Substitutions in a nanobody designed against a bS18 alanine N-acetyltransferase

The target was the [ribosomal protein bS18]-alanine N-acetyltransferase from Desulfocapsaceae.

Target sequence: MFKADVAMVERIEQQTFSPWSQSSLIEELHQDRGVVFVAEEAADLCISGIDRILGWCACRFCVPEAELLKIAVHTRARRQGLAIHLLKHLEQFLVSKGVDTLFLEVRSQNQSALNLYVKSGFLQVGKRSGYYSNPEDNALIYRKKIAGNV

Starting nanobody, numbered sequentially along the chain: QVQLVESGGGSVQAGGSLRLSCAASGNTSRLNAMGWFRQGPGKEREGVASIRTSDGSTYYTDSVKGRFTISQDNAKNTIYLQMNSLKPEDTAMYFCAGGGIRIRPFNEEDSLAYWGRGTQVTVSS

The predicted pose of the binder on its target:
Amino acid sequence: MFKADVAMVERIEQQTFSPWSQSSLIEELHQDRGVVFVAEEAADLCISGIDRILGWCACRFCVPEAELLKIAVHTRARRQGLAIHLLKHLEQFLVSKGVDTLFLEVRSQNQSALNLYVKSGFLQVGKRSGYYSNPEDNALIYRKKIAGNV
Amino acid sequence: QVQLVESGGGSVQAGGSLRLSCAASGNTSRLNAMGWFRQGPGKEREGVASIRTSDGSTYYTDSVKGRFTISQDNAKNTIYLQMNSLKPEDTAMYFCAGGGIRIRPFNEEDSLAYWGRGTQVTVSS
Repeated sequence: MFKADVAMVERIEQQTFSPWSQSSLIEELHQDRGVVFVAEEAADLCISGIDRILGWCACRFCVPEAELLKIAVHTRARRQGLAIHLLKHLEQFLVSKGVDTLFLEVRSQNQSALNLYVKSGFLQVGKRSGYYSNPEDNALIYRKKIAGNV
Repeated sequence: QVQLVESGGGSVQAGGSLRLSCAASGNTSRLNAMGWFRQGPGKEREGVASIRTSDGSTYYTDSVKGRFTISQDNAKNTIYLQMNSLKPEDTAMYFCAGGGIRIRPFNEEDSLAYWGRGTQVTVSS
């Protein structure tokens, strides 16, 4: 019933710093206060054997706040602004739900993600020393005010 | 809206060549990929070749690998399909298609693509 999307997202996850397991992804789909978006190519253009899903994100929200849990883009689709487009779509959805503030936590060594978040208007508001393992790393806490853009 | 206009179809003897063109016009900044599909007599429509316009990556169905080449001219928003060593089984209506990247909730299965009207390719034995 959900197998095609799950399998394609799992292949993206194997290319990331902290891959989500298939069971974690499935658990997130059952969250009442969560949303999962995918970015995909038009299905009619996909030749057999290529993945249609190029990126995804997961977010939980408790109005007026939300937390971005994961955002990832397939290596073949990187450097095309896809992560920024996913974030913008998510923010529009969250604003429609009454959210005004979006948080996230990110490894301090993940420079690509830090660049994305700064470029997208997030500001660092905290740090948790030694939060991550394998390898050990700090978590930086970022926040963005996403007031309604009307 | 995007409009797709195909050209280059026709009749040819087995072993011959044809080159198809598909020009996109309108709001083409929304296109991330373009491709060719075909439908032979009594068959379902199948994908033939596609190209991702941003990085030039190409994909081919097995039955045309080594014989067909998809290419693009980004300045003209046009793709081409060079068809060599044509066989009677390549006889079909050939359709150009184009699509963008859509962001959707997980587990919705809709995708939006634009389609041309098709051009006939006939390969006689």

All structures and outcomes below came from computational prediction, not from laboratory measurement.

The first mutant, A33R, replaced a CDR1 alanine that only grazed target Leu45. It was predicted to boost binding and became the template, the design on which further substitutions were made. Arg33 packed against Leu45 and formed a salt bridge with target Glu41, so the gain probably came from a side chain both long and positively charged.

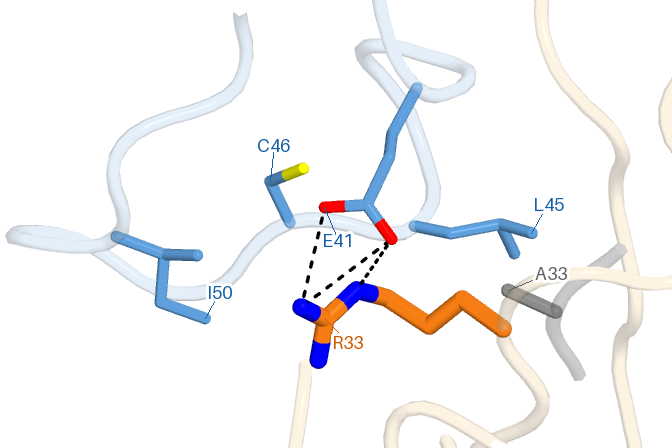
A33R beside target Glu41, Leu45, Cys46 and Ile50, with the old side chain gray, the new one orange and target residues blue. Here and below, any dashes link polar atoms that lie close in one sampled model; the text goes by what most predictions agree on, which may be fewer bonds.

S54R replaced a CDR2 serine that hydrogen-bonded to and rested against target Gln80. Predicted binding was essentially unchanged, and the template stood. Arginine still lay against Gln80 but bonded to the backbone of target Arg79, apparently an even trade.

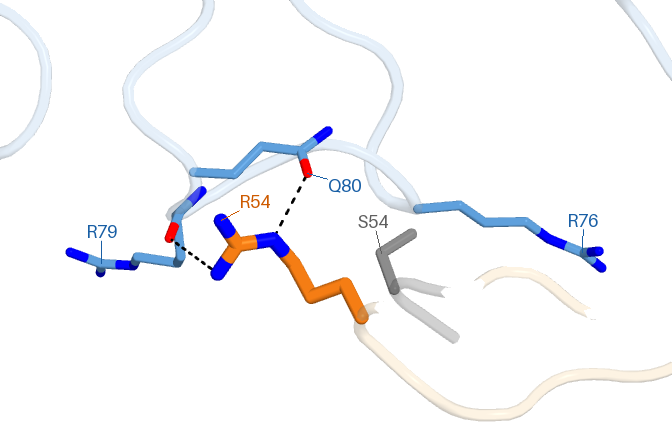
S54R with target Arg76, Arg79 and Gln80.

Ser50, also in CDR2, lightly touched target Leu45 and Ile47. The S50Y substitution was predicted to diminish binding. Tyrosine packed on Leu45, but hydrogen bonds from binder Ser54 and Pro105 disappeared, suggesting that the ring disturbed the fit elsewhere.

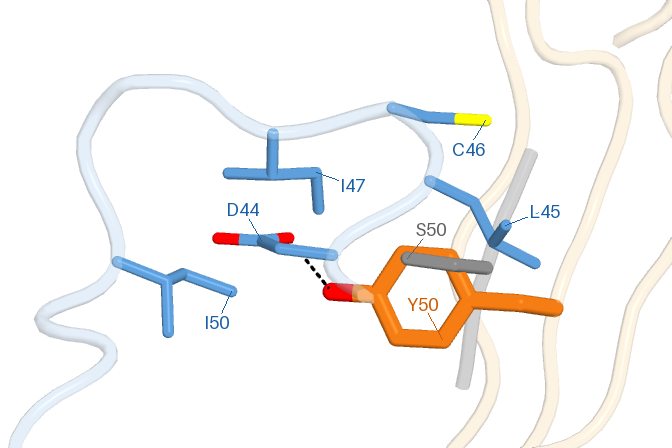
S50Y with target Asp44, Leu45, Cys46, Ile47 and Ile50.

In CDR3, G98R put arginine in place of a glycine that brushed target Leu45. Binding was predicted to diminish. Arginine made only the same faint contact and may have crowded the base of the loop, although the contacts gave no clear explanation.

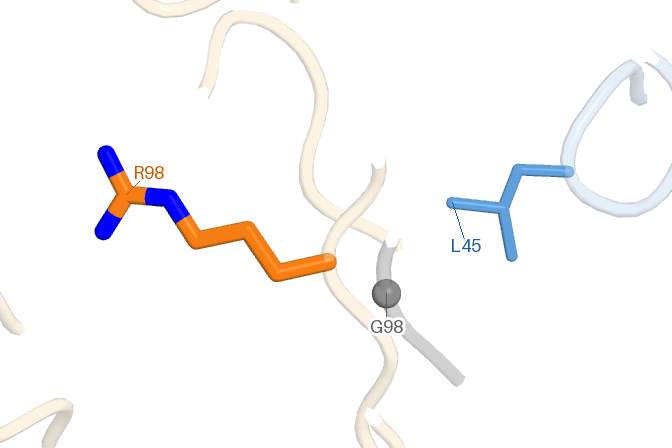
G98R with target Leu45.

The neighboring Ala97 also had just a glancing contact with target Leu45. A97G left predicted binding about the same and was not adopted. Glycine grazed Leu45 too, so the methyl group seemed dispensable.

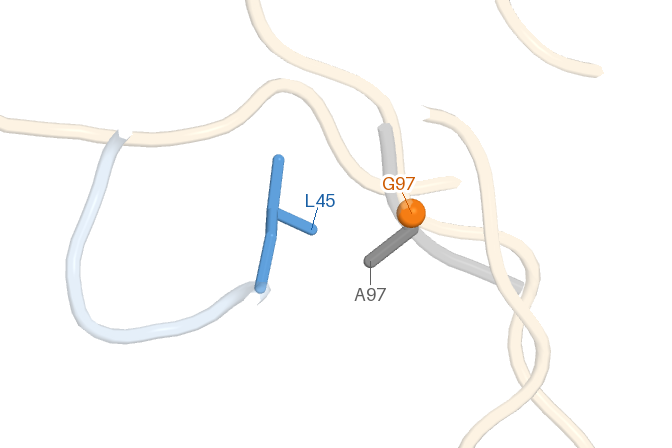
A97G with target Leu45.

L112V shortened a CDR3 leucine that had no stable contact with the target. This mutant was predicted to boost binding and became the template, now carrying A33R and L112V. Valine only brushed target Ala42 and Asp44, but binder Phe106 packed on target Asp5 and Val6. The benefit may have been indirect, with the smaller residue letting the loop settle.

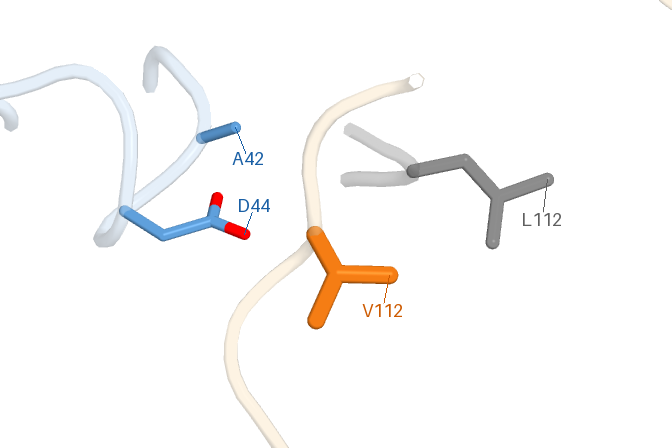
L112V with target Ala42 and Asp44, the old binder overlaid on the new pose.

R33F exchanged the arginine that lay against target Glu41 and paired with its charge. The substitution was predicted to diminish binding sharply. Phenylalanine packed on target Leu45 and Ile50 but could not form the salt bridge. Together with the alanine comparison, this suggested that charge mattered more here than hydrophobic contact.

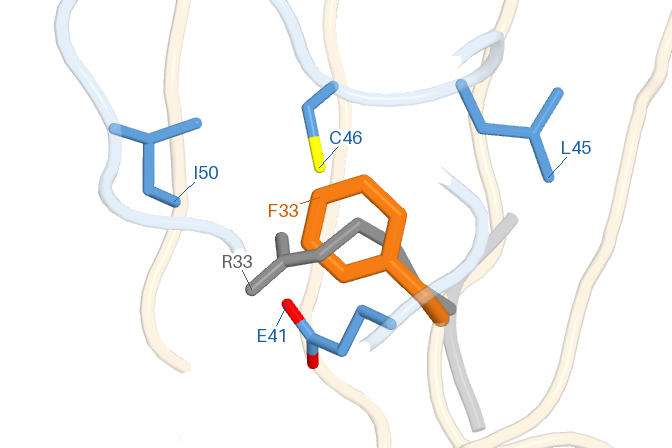
R33F with target Glu41, Leu45, Cys46 and Ile50.

A double mutant combined G98I, at the glycine near target Leu45, with F106N in CDR3. Phe106 had packed on target Asp5, Val6, Leu29, Val36 and Val38 and made a backbone hydrogen bond with Val36. The pair was predicted to diminish binding. Ile98 still hardly reached Leu45, while Asn106 only skimmed target Phe37, His89 and Phe93. Vacating the largely hydrophobic patch was a plausible cause, but the two effects could not be separated.

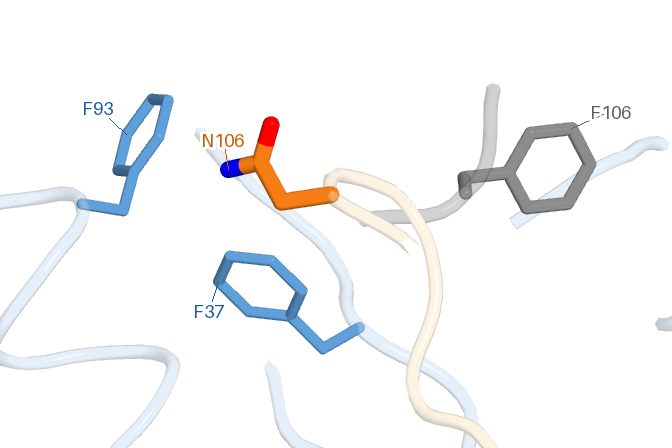
F106N with target Phe37 and Phe93, the old binder overlaid on the new pose.

F106Y added just a hydroxyl to the ring occupying that patch. Diminished binding was predicted. Tyrosine hydrogen-bonded to target Glu40 and gave up both the packing and the backbone bond, probably because its polar tip was poorly suited to burial among valines and leucine.

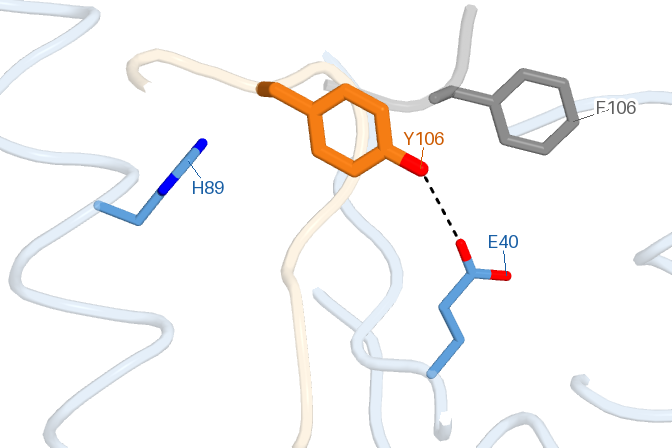
F106Y with target Glu40 and His89, the old binder overlaid on the new pose.

G99R and P105S together altered a CDR3 glycine that grazed target Leu45 and a proline that rested on target Phe37. They were predicted to diminish binding severely, and no reliable bound arrangement emerged. Added bulk or lost proline rigidity could have disrupted the loop, but neither was tested alone.

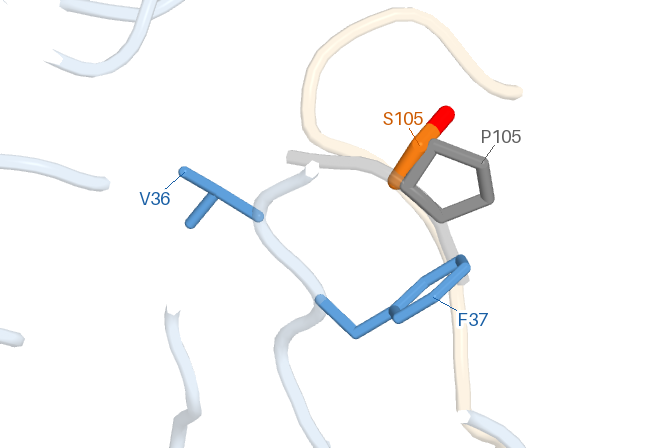
P105S with target Val36 and Phe37.

The next mutant paired S50W with R104W. Ser50 lightly touched target Ile47, whereas Arg104 in CDR3 formed salt bridges with target Asp5 and Glu40, packed on Val38 and Glu40, and bonded backbone to backbone with Val38. Binding was predicted to diminish greatly, and the nanobody could not be placed with confidence. Loss of the salt bridges, crowding at position 50, or both may have been responsible.

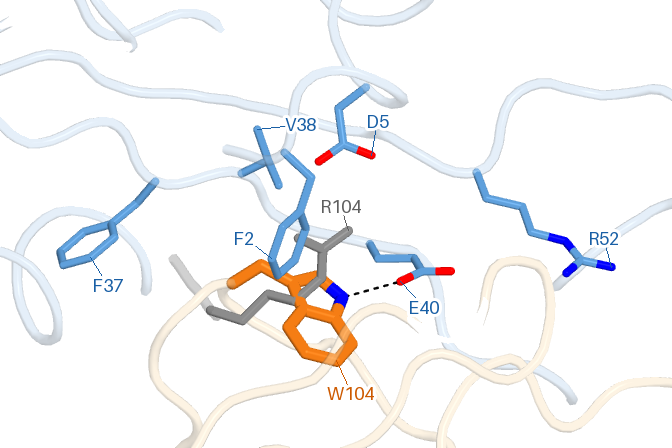
R104W with target Phe2, Asp5, Phe37, Val38, Glu40 and Arg52.

P105I and F106K replaced the proline on target Phe37 and the phenylalanine in the hydrophobic patch. This combination was predicted to diminish binding. Ile105 packed on target Val35, Phe37 and Phe93 and made a backbone bond with Met1, while Lys106 lay against target Phe2. The new contacts apparently did not make up for the emptied patch, though neither substitution was isolated.

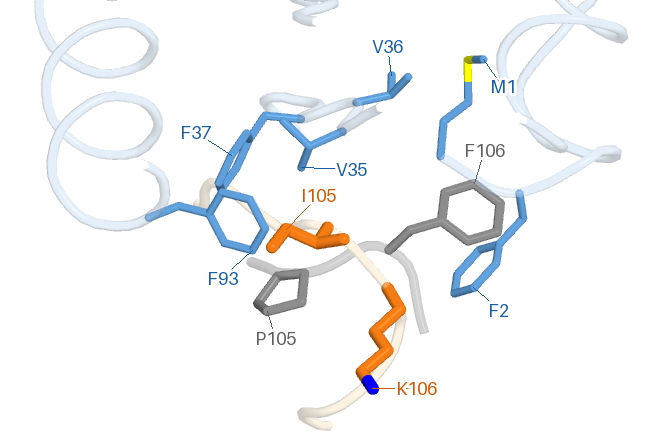
P105I and F106K with target Met1, Phe2, Val35, Val36, Phe37 and Phe93, the old binder overlaid on the new pose.

A97W greatly enlarged the alanine bordering target Leu45. The prediction was for diminished binding. Tryptophan packed on target Ala42 and Asp44, but the nanobody shifted, and its Arg104 and Phe106 each lost some packing. Since glycine had been tolerated, the position seemed to have room only for small residues.

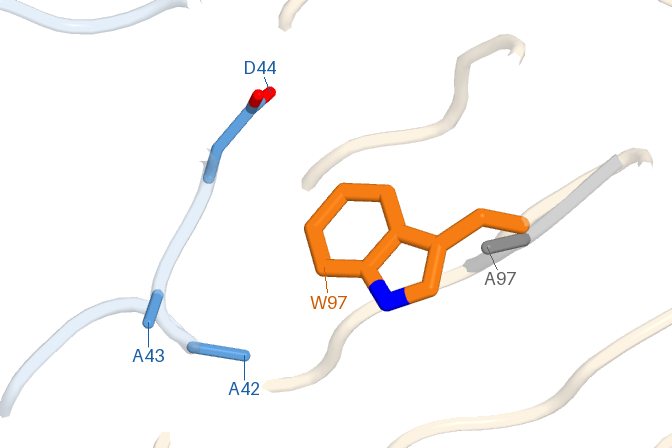
A97W with target Ala42, Ala43 and Asp44, the old binder overlaid on the new pose.

F106L substituted an aliphatic side chain for the ring that lay among target Val6, Leu29, Val36 and Val38. It was predicted to diminish binding. Leucine kept the backbone bond and most of the packing but no longer reached Val6, suggesting that hydrophobicity alone was insufficient and that phenylalanine filled the site better.

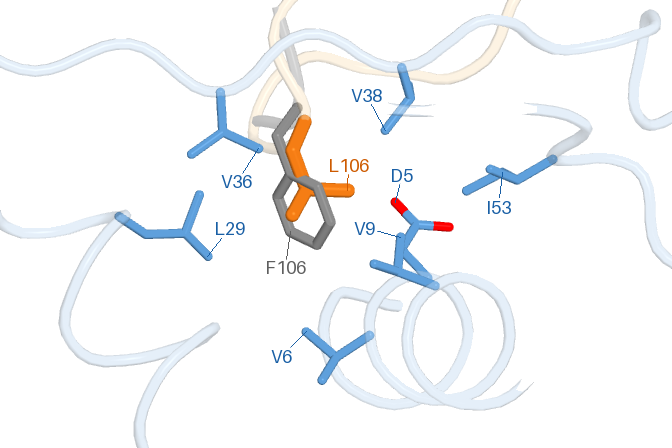
F106L with target Asp5, Val6, Val9, Leu29, Val36, Val38 and Ile53.

R104L changed only the arginine that bridged target Asp5 and Glu40. This mutant was predicted to diminish binding drastically and yielded no dependable pose. Leucine could not pair with either carboxylate, which pointed to those salt bridges as an anchor. Losing them might also have sufficed to explain the S50W/R104W result.

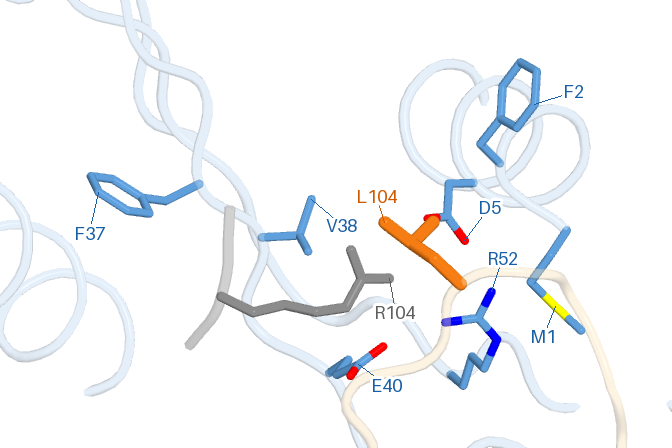
R104L overlaid on the template's pose, with target Met1, Phe2, Asp5, Phe37, Val38, Glu40 and Arg52.

Asp110 in CDR3 packed on target Ala43 and formed a salt bridge with target Arg52, but sat near the like charges of target Asp5 and Glu40. With D110N, predicted binding hardly moved, and the template was retained. Asparagine packed on target Met1 and Ala43 and hydrogen-bonded to Arg52. Relief of the repulsion may have balanced the lost salt bridge.

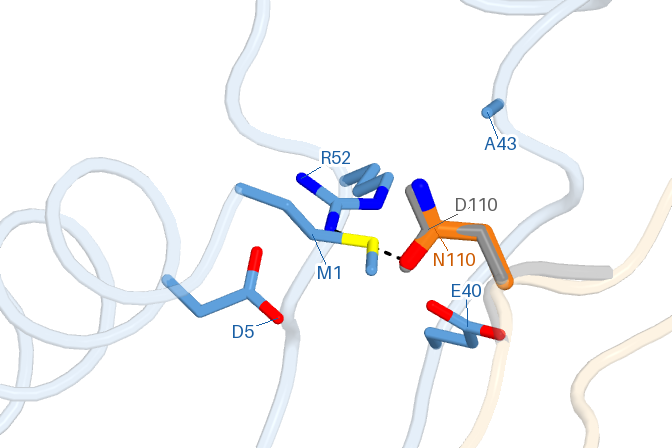
D110N with target Met1, Asp5, Glu40, Ala43 and Arg52.

V112F enlarged the valine that brushed target Ala42 and Asp44. Binding was predicted to diminish. The ring packed on target Glu41 and Ala42, but binder Arg33 lost its packing on Glu41, and Phe106 drew away from target Asp5 and Val6. As with leucine, extra bulk here seemed to compromise the fit elsewhere.

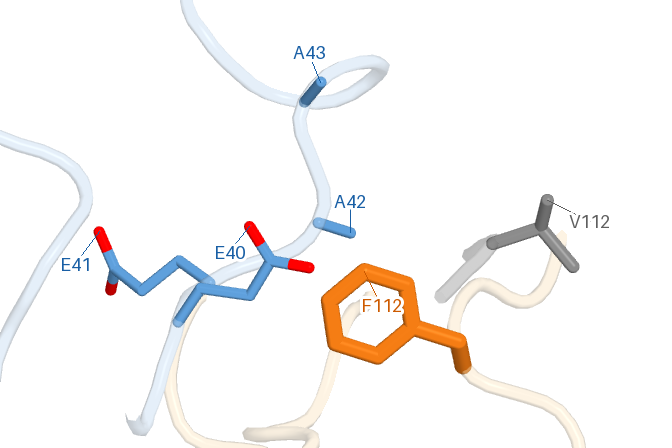
V112F with target Glu40, Glu41, Ala42 and Ala43, the old binder overlaid on the new pose.

N32Y and D110P together replaced a CDR1 asparagine hydrogen-bonded to target Glu41 and the aspartate paired with target Arg52. They were predicted to boost binding, and both were kept. Tyr32 packed on target Glu41 and Leu54, Pro110 rested on Arg52, and binder Phe106 gained contact with target Val9. Added aromatic packing or a stiffer loop could have helped, but neither substitution could be credited alone. The D110N result suggested that removing the charge was not the whole explanation.

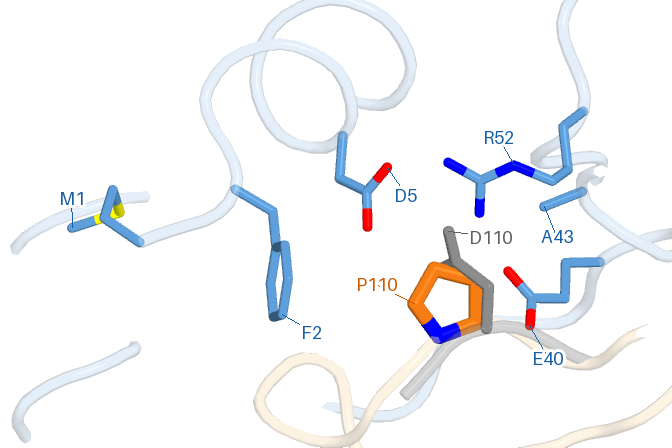
D110P with target Met1, Phe2, Asp5, Glu40, Ala43 and Arg52.

The best design thus carried N32Y, A33R, D110P and L112V. It had a confidently modelled interface and was predicted to bind far better than the starting nanobody.

Final sequence: QVQLVESGGGSVQAGGSLRLSCAASGNTSRLYRMGWFRQGPGKEREGVASIRTSDGSTYYTDSVKGRFTISQDNAKNTIYLQMNSLKPEDTAMYFCAGGGIRIRPFNEEPSVAYWGRGTQVTVSS

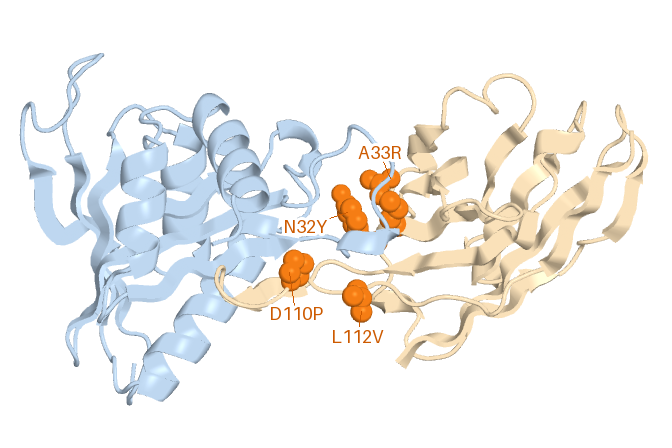
The whole final complex, with the target pale blue, the binder pale orange and side chains that differ from the start as orange spheres.

Overall, the predictions favored a CDR3 running along the target's Val36 to Glu40 strand, held by backbone hydrogen bonds from binder residues 102, 104 and 106. Three binder side chains stood out: Arg104 bridging target Asp5 and Glu40, Arg33 pairing with target Glu41, and Phe106 filling the patch formed by target Val6, Val9, Leu29, Val36 and Val38. Binder Ile101, Ile103 and Tyr59 added hydrophobic packing but were never varied. Valine was preferred at position 112, and Tyr32 and Pro110 were favored as a pair, while positions 54 and 97 tolerated arginine and glycine, respectively. The predictions argued against hydrophobic replacements for Arg33 or Arg104, polar or smaller residues at 106, and bulky side chains at 50, 97, 98 and 112, even where these made new contacts.